Target, the molybdopterin synthase sulfur carrier subunit from Arenicella (possibly one domain of it): MIKVRLFAHLRELAGTDTLEIPIGVMRTTGDLLDGLTPYAPSALIEALDDQSAMISVDQRYAGWEAPLHDGAEVGILPPVSGG

Starting nanobody (VHH): QVQLVESGGGLVQAGGSLRLSCAASGSISDIVMMGWYRQAPGKQRELVAVILDDGDSFYADSVEGRSTISSDNAKNTVYLQLSSLKPEDTAVYYCNALEPNPENPFQLEAYWGQGTQVTVSS

Computed backbone of the complex, before any changes:
């Protein structure tokens, strides 16, 4: 299971501040959109589609090409330029 | 409109410490994230640390264990404590703040300070 923390306006788009999703076939943070799609509102998925959001793994900045492990805590933060 | 003013930069020897400050002023309504970024000559601006409105903080790997971001909400001020400084930490450090757009709260406006120079000598 992956714990996904949402911050700032992303909480409003998701309707929650936390989602738990199965790791499934995900291997990197680049797989997050596919992994989130069955569990998250389309508004959140659309806002994340351009990968401008900042991504953390276990409270360290990771970006969209970082490894994911089972039990990871993923943070999705607003982009540095806003949005 | 938000203005950000950085201070605390300077010249330090390797192994030393500095505390950077960033004070926000102006028409502040609801800053949801503040942070520090740095840019060394010839390199892209990179994240150092951010702090969210709930107090959670996140750090780049390059400064993990050597930096602490904190906030004083009463003064709308964010601090970055840097320790164990290395010559590769030499850069201009910029403060950043994100605030919801009043016309569309799902869009965030970004504000940047002027930057403060940190130089670490060997």
């Amino acid at each position: 299971m992956i714990k996904v923390r949402l911050f700032a306006h992303l909480r409003e788009l998701a309707g929650t501040d936390t989602l738990e999703i199965p790791i499934g076939v995900m291997r990197t943070t680049g797989d997050l959109l596919d992994g989130l799609t069955p569990y998250a509102p389309s508004a959140l998925i659309e806002a994340l589609d351009d990968q401008s959001a900042m991504i953390s793994v276990d409270q360290r900045y990771a970006g969209w090409e970082a490894p994911l492990h089972d039990g990871a805590e993923v943070g999705i933060l607003p982009p540095v330029s806003g949005g | 409109q938000v203005q950000l003013v950085e201070s605390g930069g300077g010249l330090v020897q390797a192994g030393g410490s500095l505390r950077l400050s960033c004070a926000a002023s102006g028409s502040i309504s609801d800053i949801v994230m503040m942070g520090w970024y740095r840019q060394a000559p010839g390199k892209q601006r990179e994240l150092v640390a951010v702090i969210l409105d709930d107090g959670d903080s996140f750090y780049a790997d390059s400064v993990e264990g050597r930096s602490t971001i904190s906030s004083d909400n009463a003064k709308n001020t964010v601090y970055l404590q840097l320790s164990s400084l290395k010559p590769e930490d030499t850069a201009v450090y910029y403060c950043n703040a994100l605030e919801p757009n009043p016309e569309n709260p799902f869009q965030l406006e970004a504000y940047w300070g002027q930057g403060t120079q940190v130089t670490v000598s060997s």

Residues are numbered sequentially along each chain, not by an antibody scheme. Nothing was tested at the bench: the structures and all effects on binding are computed predictions.

The site centered on target strands carrying F7, M54 and L77, bordered by polar R5, S56 and Q59. The binder's CDR2 lay across this face. Its CDR3 reached the target's helix at H9 and L13 and the C-terminal tail, P78 to G83, while framework residues met target R60, Y61 and V80. Each variant was made from the parent sequence, the best design up to that point, and compared with it.

## Variant 1: S57T and Q107N

Binder S57 in CDR2 grazed target Q59, and Q107 in CDR3 grazed target G83. The variant ranked level with the parent sequence and was not kept. Both new residues made the same faint contacts, as might be expected of conservative mutations at lightly engaged positions.

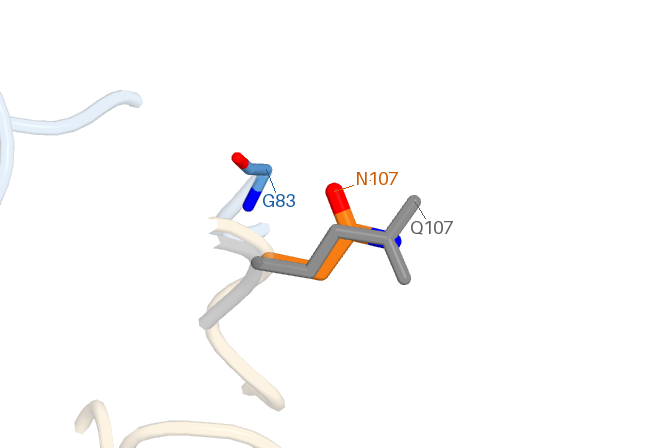
Q107N beside target G83, with the old side chain gray, the new one orange and target residues blue. In every panel, a dashed line is a polar contact in that particular model; the text follows the consensus of the predictions, so the two can differ.

## Variant 2: F58R and P105I

Binder F58 in CDR2 packed against target F7, S56, Q59 and L77, while P105 in CDR3 only brushed target H9. The predicted loss was large. No reliable pose emerged. A charge on a largely nonpolar patch seemed the likelier cause, though the two mutations were not separated.

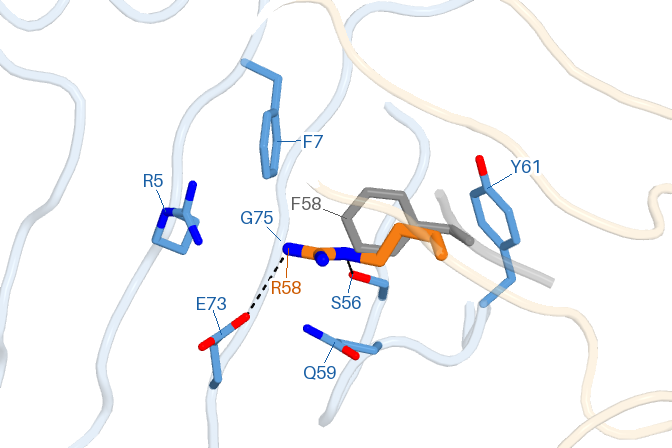
F58R with target R5, F7, S56, Q59, Y61, E73 and G75.

## Variant 3: L52G and A110N

Binder L52 in CDR2 rested on target F7 and L77, and A110 in CDR3 on target S81. Computed binding went down. The model could not place the binder with confidence. Glycine may have left the hydrophobic pair uncovered, or asparagine may have crowded the tail.

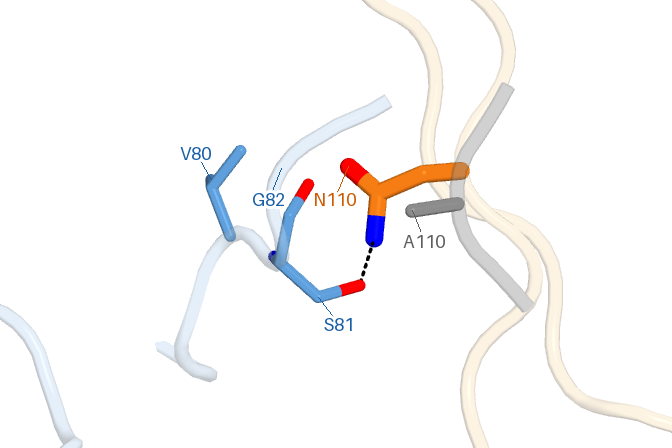
A110N with target V80, S81 and G82.

## Variant 4: Y59N and L98V

Binder Y59 in CDR2 shared a backbone hydrogen bond with target Y61, and L98 in CDR3 lay against target P78. This pair came out behind in the prediction. The pose was too uncertain to read contacts from. Valine might have fallen short of the proline, or losing tyrosine might have unsettled the binder's strand.

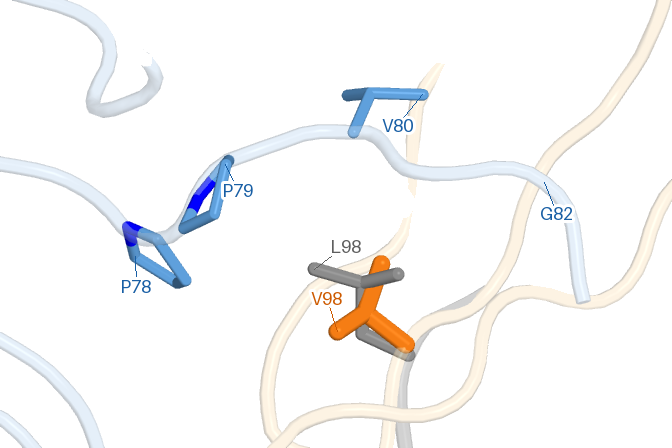
L98V with target P78, P79, V80 and G82.

## Variant 5: L52M and D56Y

In CDR2, L52 covered target F7 and L77, while D56 touched target F7 and formed a salt bridge with target R5. The variant ranked higher and became the parent sequence.

M52 kept both of leucine's contacts. Y56 packed against target R5, F7 and Q59 and hydrogen-bonded to target S56. Binder S57 gained a backbone hydrogen bond to target Q59, and binder F58 traded target F7 for M54 and Y61, though binder M33 left target P78. A broad ring with a polar tip plausibly suited this mixed surface, but either mutation could have contributed.

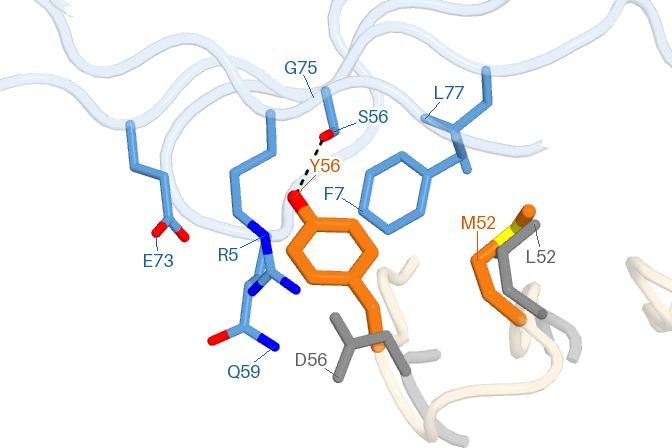
D56Y and L52M with target R5, F7, S56, Q59, E73, G75 and L77.

## Variant 6: F106H

Binder F106 in CDR3 leaned on H9 and L13 of the target's helix. Computed binding held about steady, and the mutation was not kept. Histidine reached the same two residues. Binder L108 lost its backbone hydrogen bond to target G83 and A110 left target S81, apparently at little cost.

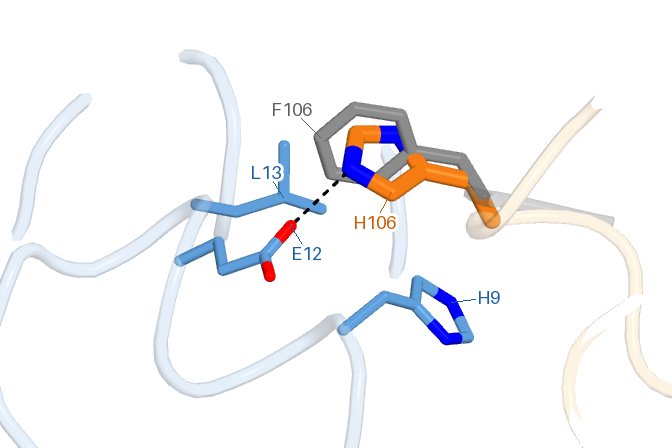
F106H with target H9, E12 and L13.

## Variant 7: F58G

Binder F58 now spanned target M54, S56, Q59, R60, Y61 and L77. Removing its side chain was expected to hurt. Glycine only skimmed target Q59, and a salt bridge from binder D53 to target R11 did not compensate. The lost packing was the likely cause.

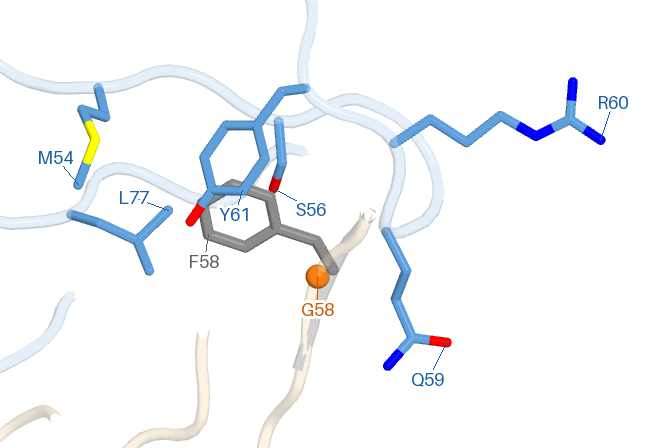
F58G with target M54, S56, Q59, R60, Y61 and L77.

## Variant 8: V50L and S57K

In CDR2, V50 lightly touched target M54, and S57 made its backbone hydrogen bond to target Q59. The result was a predicted loss. L50 only grazed target M54 and L77, and K57 lost the hydrogen bond. Binder F58 also left target Q59, and two CDR3 contacts with the tail disappeared. Either larger side chain may have nudged CDR2 out of position.

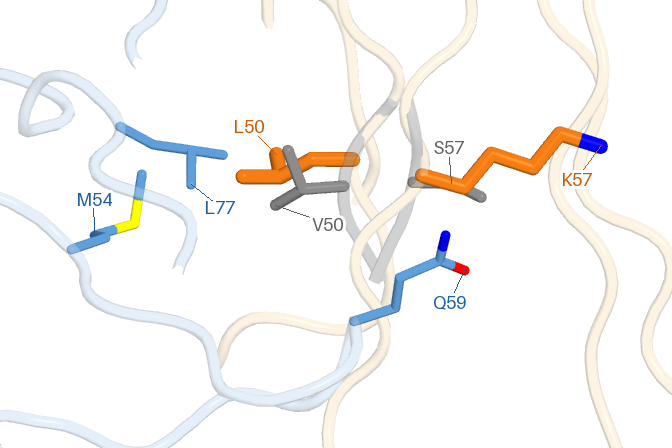
V50L and S57K with target M54, Q59 and L77.

## Variant 9: Y56A

Binder Y56 packed on target R5, F7 and Q59 and hydrogen-bonded to target S56. With alanine, the design ranked lower. Only the F7 contact remained at this position. Binder S57 lost its bond to target Q59, and F58 moved from target M54 and Y61 back to F7. Tyrosine thus seemed to position its neighbors as well as make its own contacts.

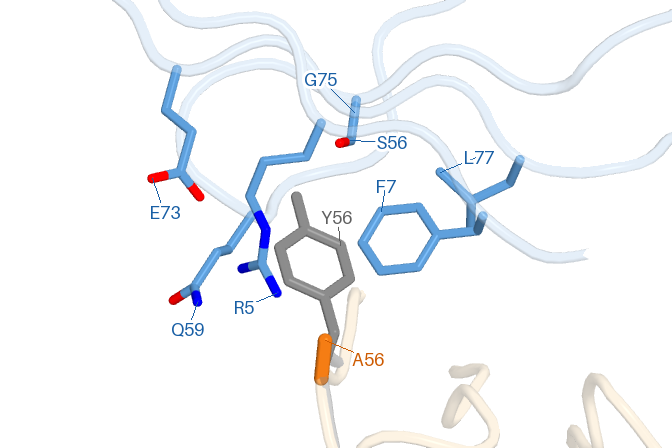
Y56A with target R5, F7, S56, Q59, E73, G75 and L77.

## Variant 10: N96D and A110M

In CDR3, N96 brushed target V80, and A110 sat against target S81. Together the mutations lowered computed binding. D96 made no lasting contact, M110 reached both V80 and S81, and binder L108 lost its backbone bond to target G83. That bond had gone without penalty in variant 6, so a charge near V80 or extra bulk beside the tail seemed more plausible causes.

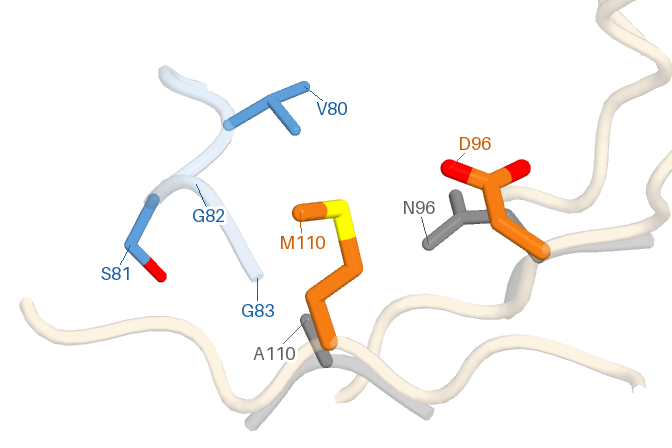
A110M and N96D with target V80, S81, G82 and G83.

## Variant 11: M52L and D54W

Binder M52 packed on target F7 and L77, and D54, also in CDR2, now held a salt bridge with target R5. The variant came out far behind in the prediction. L52 kept both contacts, but W54 found no stable partner. Binder Y56 switched its hydrogen bond from target S56 to E73, and F58 left target M54 and Y61. Losing the charge pair probably mattered, although leucine could have shared in the effect.

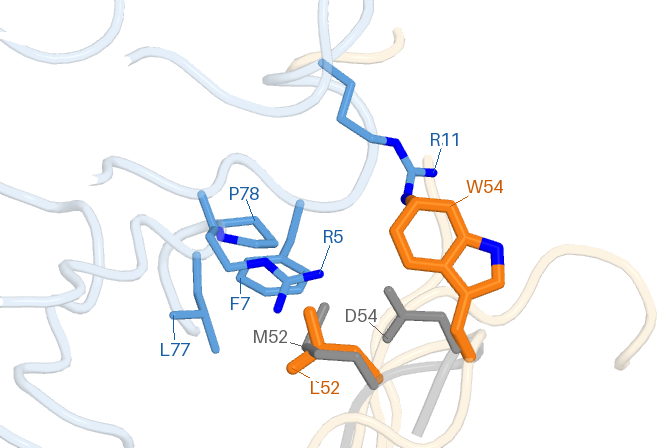
M52L and D54W with target R5, F7, R11, L77 and P78.

## Variant 12: Y56H

Binder Y56 lay over target R5, F7 and Q59, with a hydrogen bond to target S56. Histidine brought a predicted loss. It still packed on R5 and F7 but missed Q59 and S56. The bonds from binder D54 to target R5 and binder S57 to target Q59 also went. Together with the alanine result, this suggested that the position needed tyrosine's reach, and that a smaller ring was not enough.

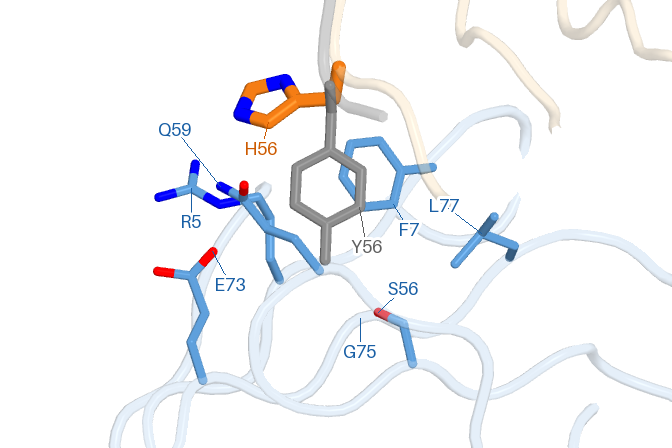
Y56H with target R5, F7, S56, Q59, E73, G75 and L77.

## Variant 13: P105K

Binder P105 in CDR3 had no consistent contact with the target. Lysine left the ranking essentially unchanged and was not kept. It packed against target E12 and formed a salt bridge with it. At the interface's edge, such a pair may barely repay the cost of shedding water and ordering a flexible side chain.

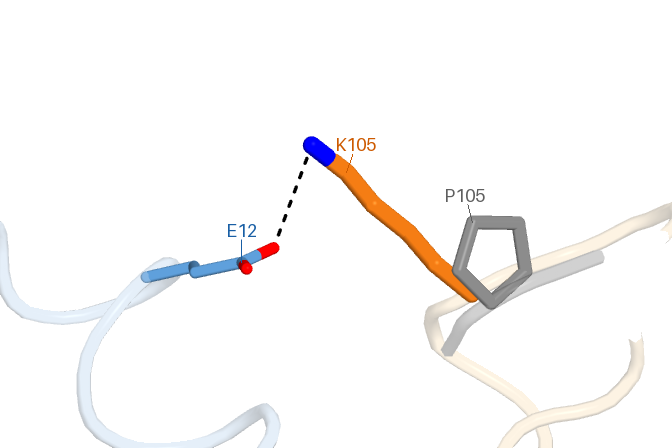
P105K with target E12.

## Variant 14: F58M

Binder F58 covered target M54, S56, Q59, R60, Y61 and L77. Computed binding went up with methionine, and this became the parent sequence. M58 touched the same residues, while binder M33 and M52 both gained packing on target P78. A flexible nonpolar chain may have filled the space that glycine left empty while letting its neighbors settle closer than the rigid ring had.

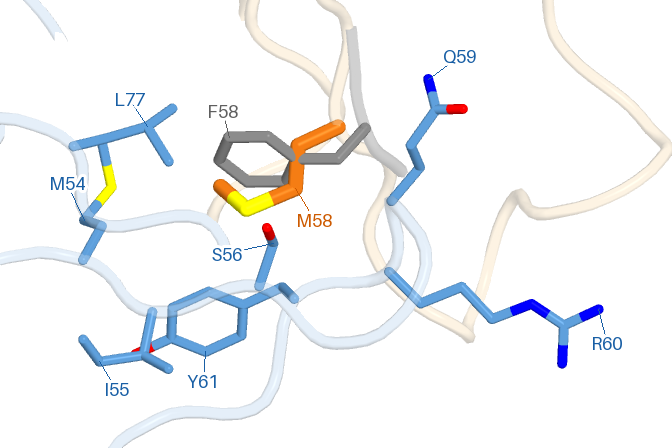
F58M with target M54, I55, S56, Q59, R60, Y61 and L77.

## Variant 15: S57T and L108Q

Binder S57 bonded to target Q59 through the backbone. L108 in CDR3 packed on target H9, P78 and G82 and shared a backbone hydrogen bond with G83. The pair gave a predicted gain and was carried forward.

T57 kept the backbone bond and added a second hydrogen bond to target Q59. Q108 gave up P78 but retained the other contacts. The added bond, or a polar group near the target's charged terminus, could explain the gain. S57T had shown no benefit in variant 1, but with a different parent and partner, so credit remained unassigned.

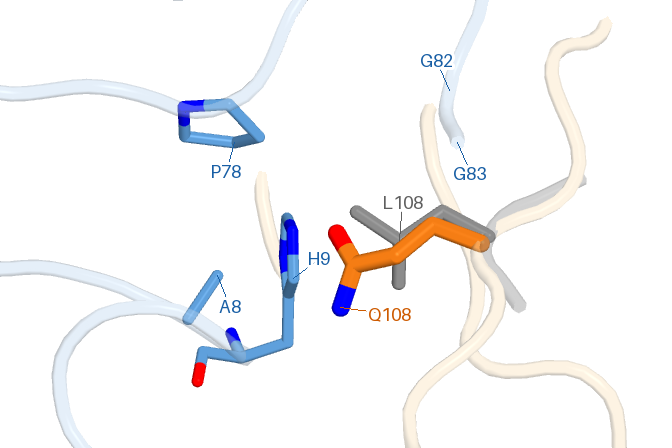
L108Q with target A8, H9, P78, G82 and G83.

## Variant 16: Q107R

Binder Q107 rested against target G83, the last residue of the chain. Arginine made no appreciable difference to computed binding and was not kept. It packed on G83 as glutamine had, and its charge found no salt-bridge partner.

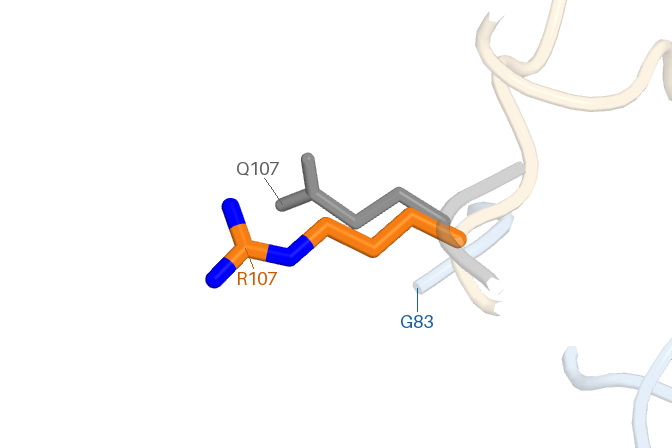
Q107R with target G83.

## Variant 17: F106Q and Q107R

Binder F106 now touched target E12 and L13, and Q107 touched target G83. The variant ranked alongside the parent sequence, which stayed in place. Q106 kept only L13, and R107 stayed on G83. Binder Y56 gained target L77 while binder L98 lost target G82. These small shifts either canceled or counted for little.

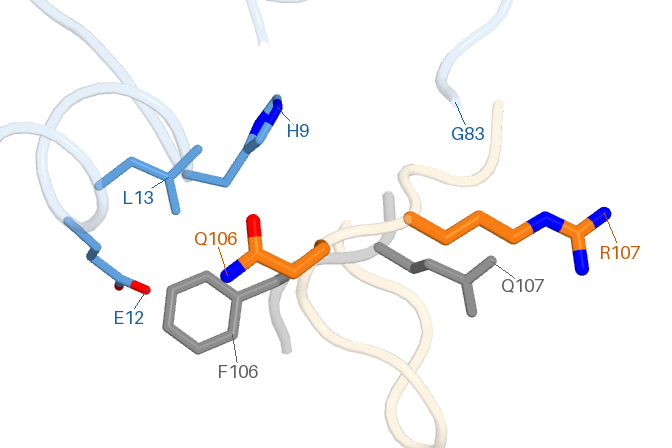
F106Q and Q107R with target H9, E12, L13 and G83.

## Variant 18: F106Q

Here binder F106, lying on target E12 and L13, was mutated alone. The prediction was about even, and phenylalanine was retained. Glutamine made only glancing contact with target H9, L13 and G83, which suggested that the ring's packing on the helix contributed little.

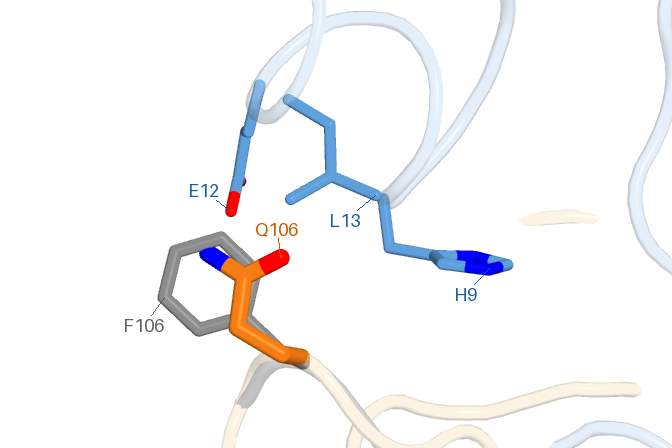
F106Q with target H9, E12 and L13.

## Variant 19: M52L and N96R

Binder M52 packed on target F7, L77 and P78, and N96 grazed target V80. Computed binding fell sharply. L52 lost P78. R96 packed on target V80 and hydrogen-bonded to the backbone of P79 and V80. Binder Q108 gained a hydrogen bond to target H9 but lost its bond to G83, and A110 left target S81.

Arginine may have displaced the tail despite its new bonds. However, M52L was also present in the large loss of variant 11, and it was never tested alone.

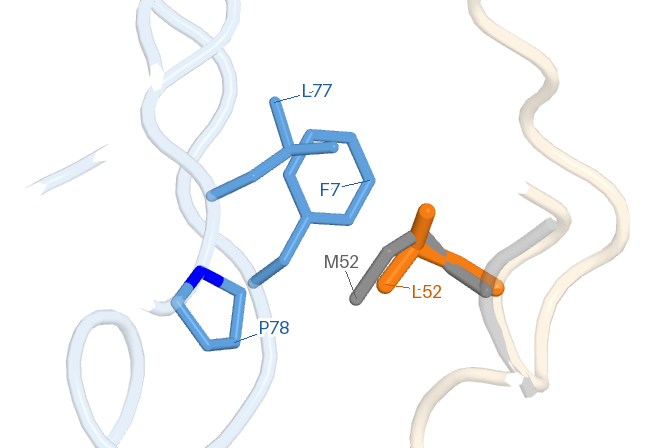
M52L with target F7, L77 and P78.

## The resulting design

The overall best was variant 15: QVQLVESGGGLVQAGGSLRLSCAASGSISDIVMMGWYRQAPGKQRELVAVIMDDGYTMYADSVEGRSTISSDNAKNTVYLQLSSLKPEDTAVYYCNALEPNPENPFQQEAYWGQGTQVTVSS

It carried L52M, D56Y, S57T, F58M and L108Q, ranked far above the starting nanobody, and had a confidently predicted interface.

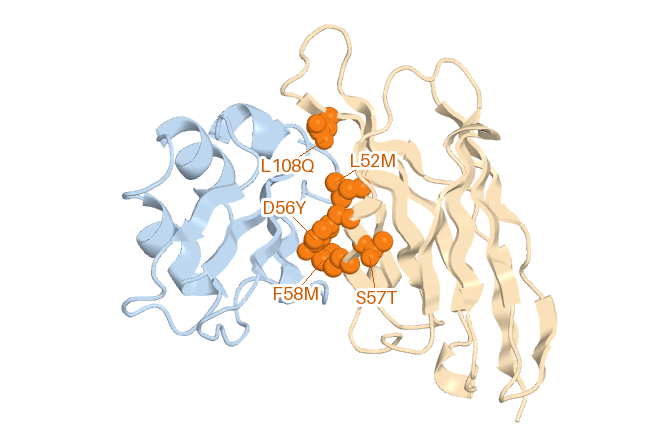
The whole final complex, with the target pale blue, the binder pale orange and side chains that differ from the start as orange spheres.

## What the predictions favor

The predictions placed most weight on CDR2. At binder position 58 they favored a flexible nonpolar side chain over target M54, Y61 and L77, with methionine ahead of phenylalanine. At 56 they favored tyrosine, long enough to cover target R5 and F7 and hydrogen-bond to target S56. The best design also had methionine at 52 against target F7, L77 and P78, aspartate at 54 facing target R5, and threonine at 57 bonding to target Q59. Evidence for these three came only from paired mutations.

Along the target's tail, the best design kept N96, L98 and a small A110, with Q108 making a backbone bond to G83. Binder positions 105 to 107 tolerated the polar and charged residues tried there, without a predicted gain.

The predictions argued against shrinking binder positions 56 or 58. Less certainly, they disfavored arginine at 58, leaving methionine at 52, replacing the acid at 54, enlarging 50 and 57 together, and placing charge at 96 or bulk at 110. Added contacts at the rim did not ensure better computed binding, and the target appeared to want, above all, a close fit across its strands.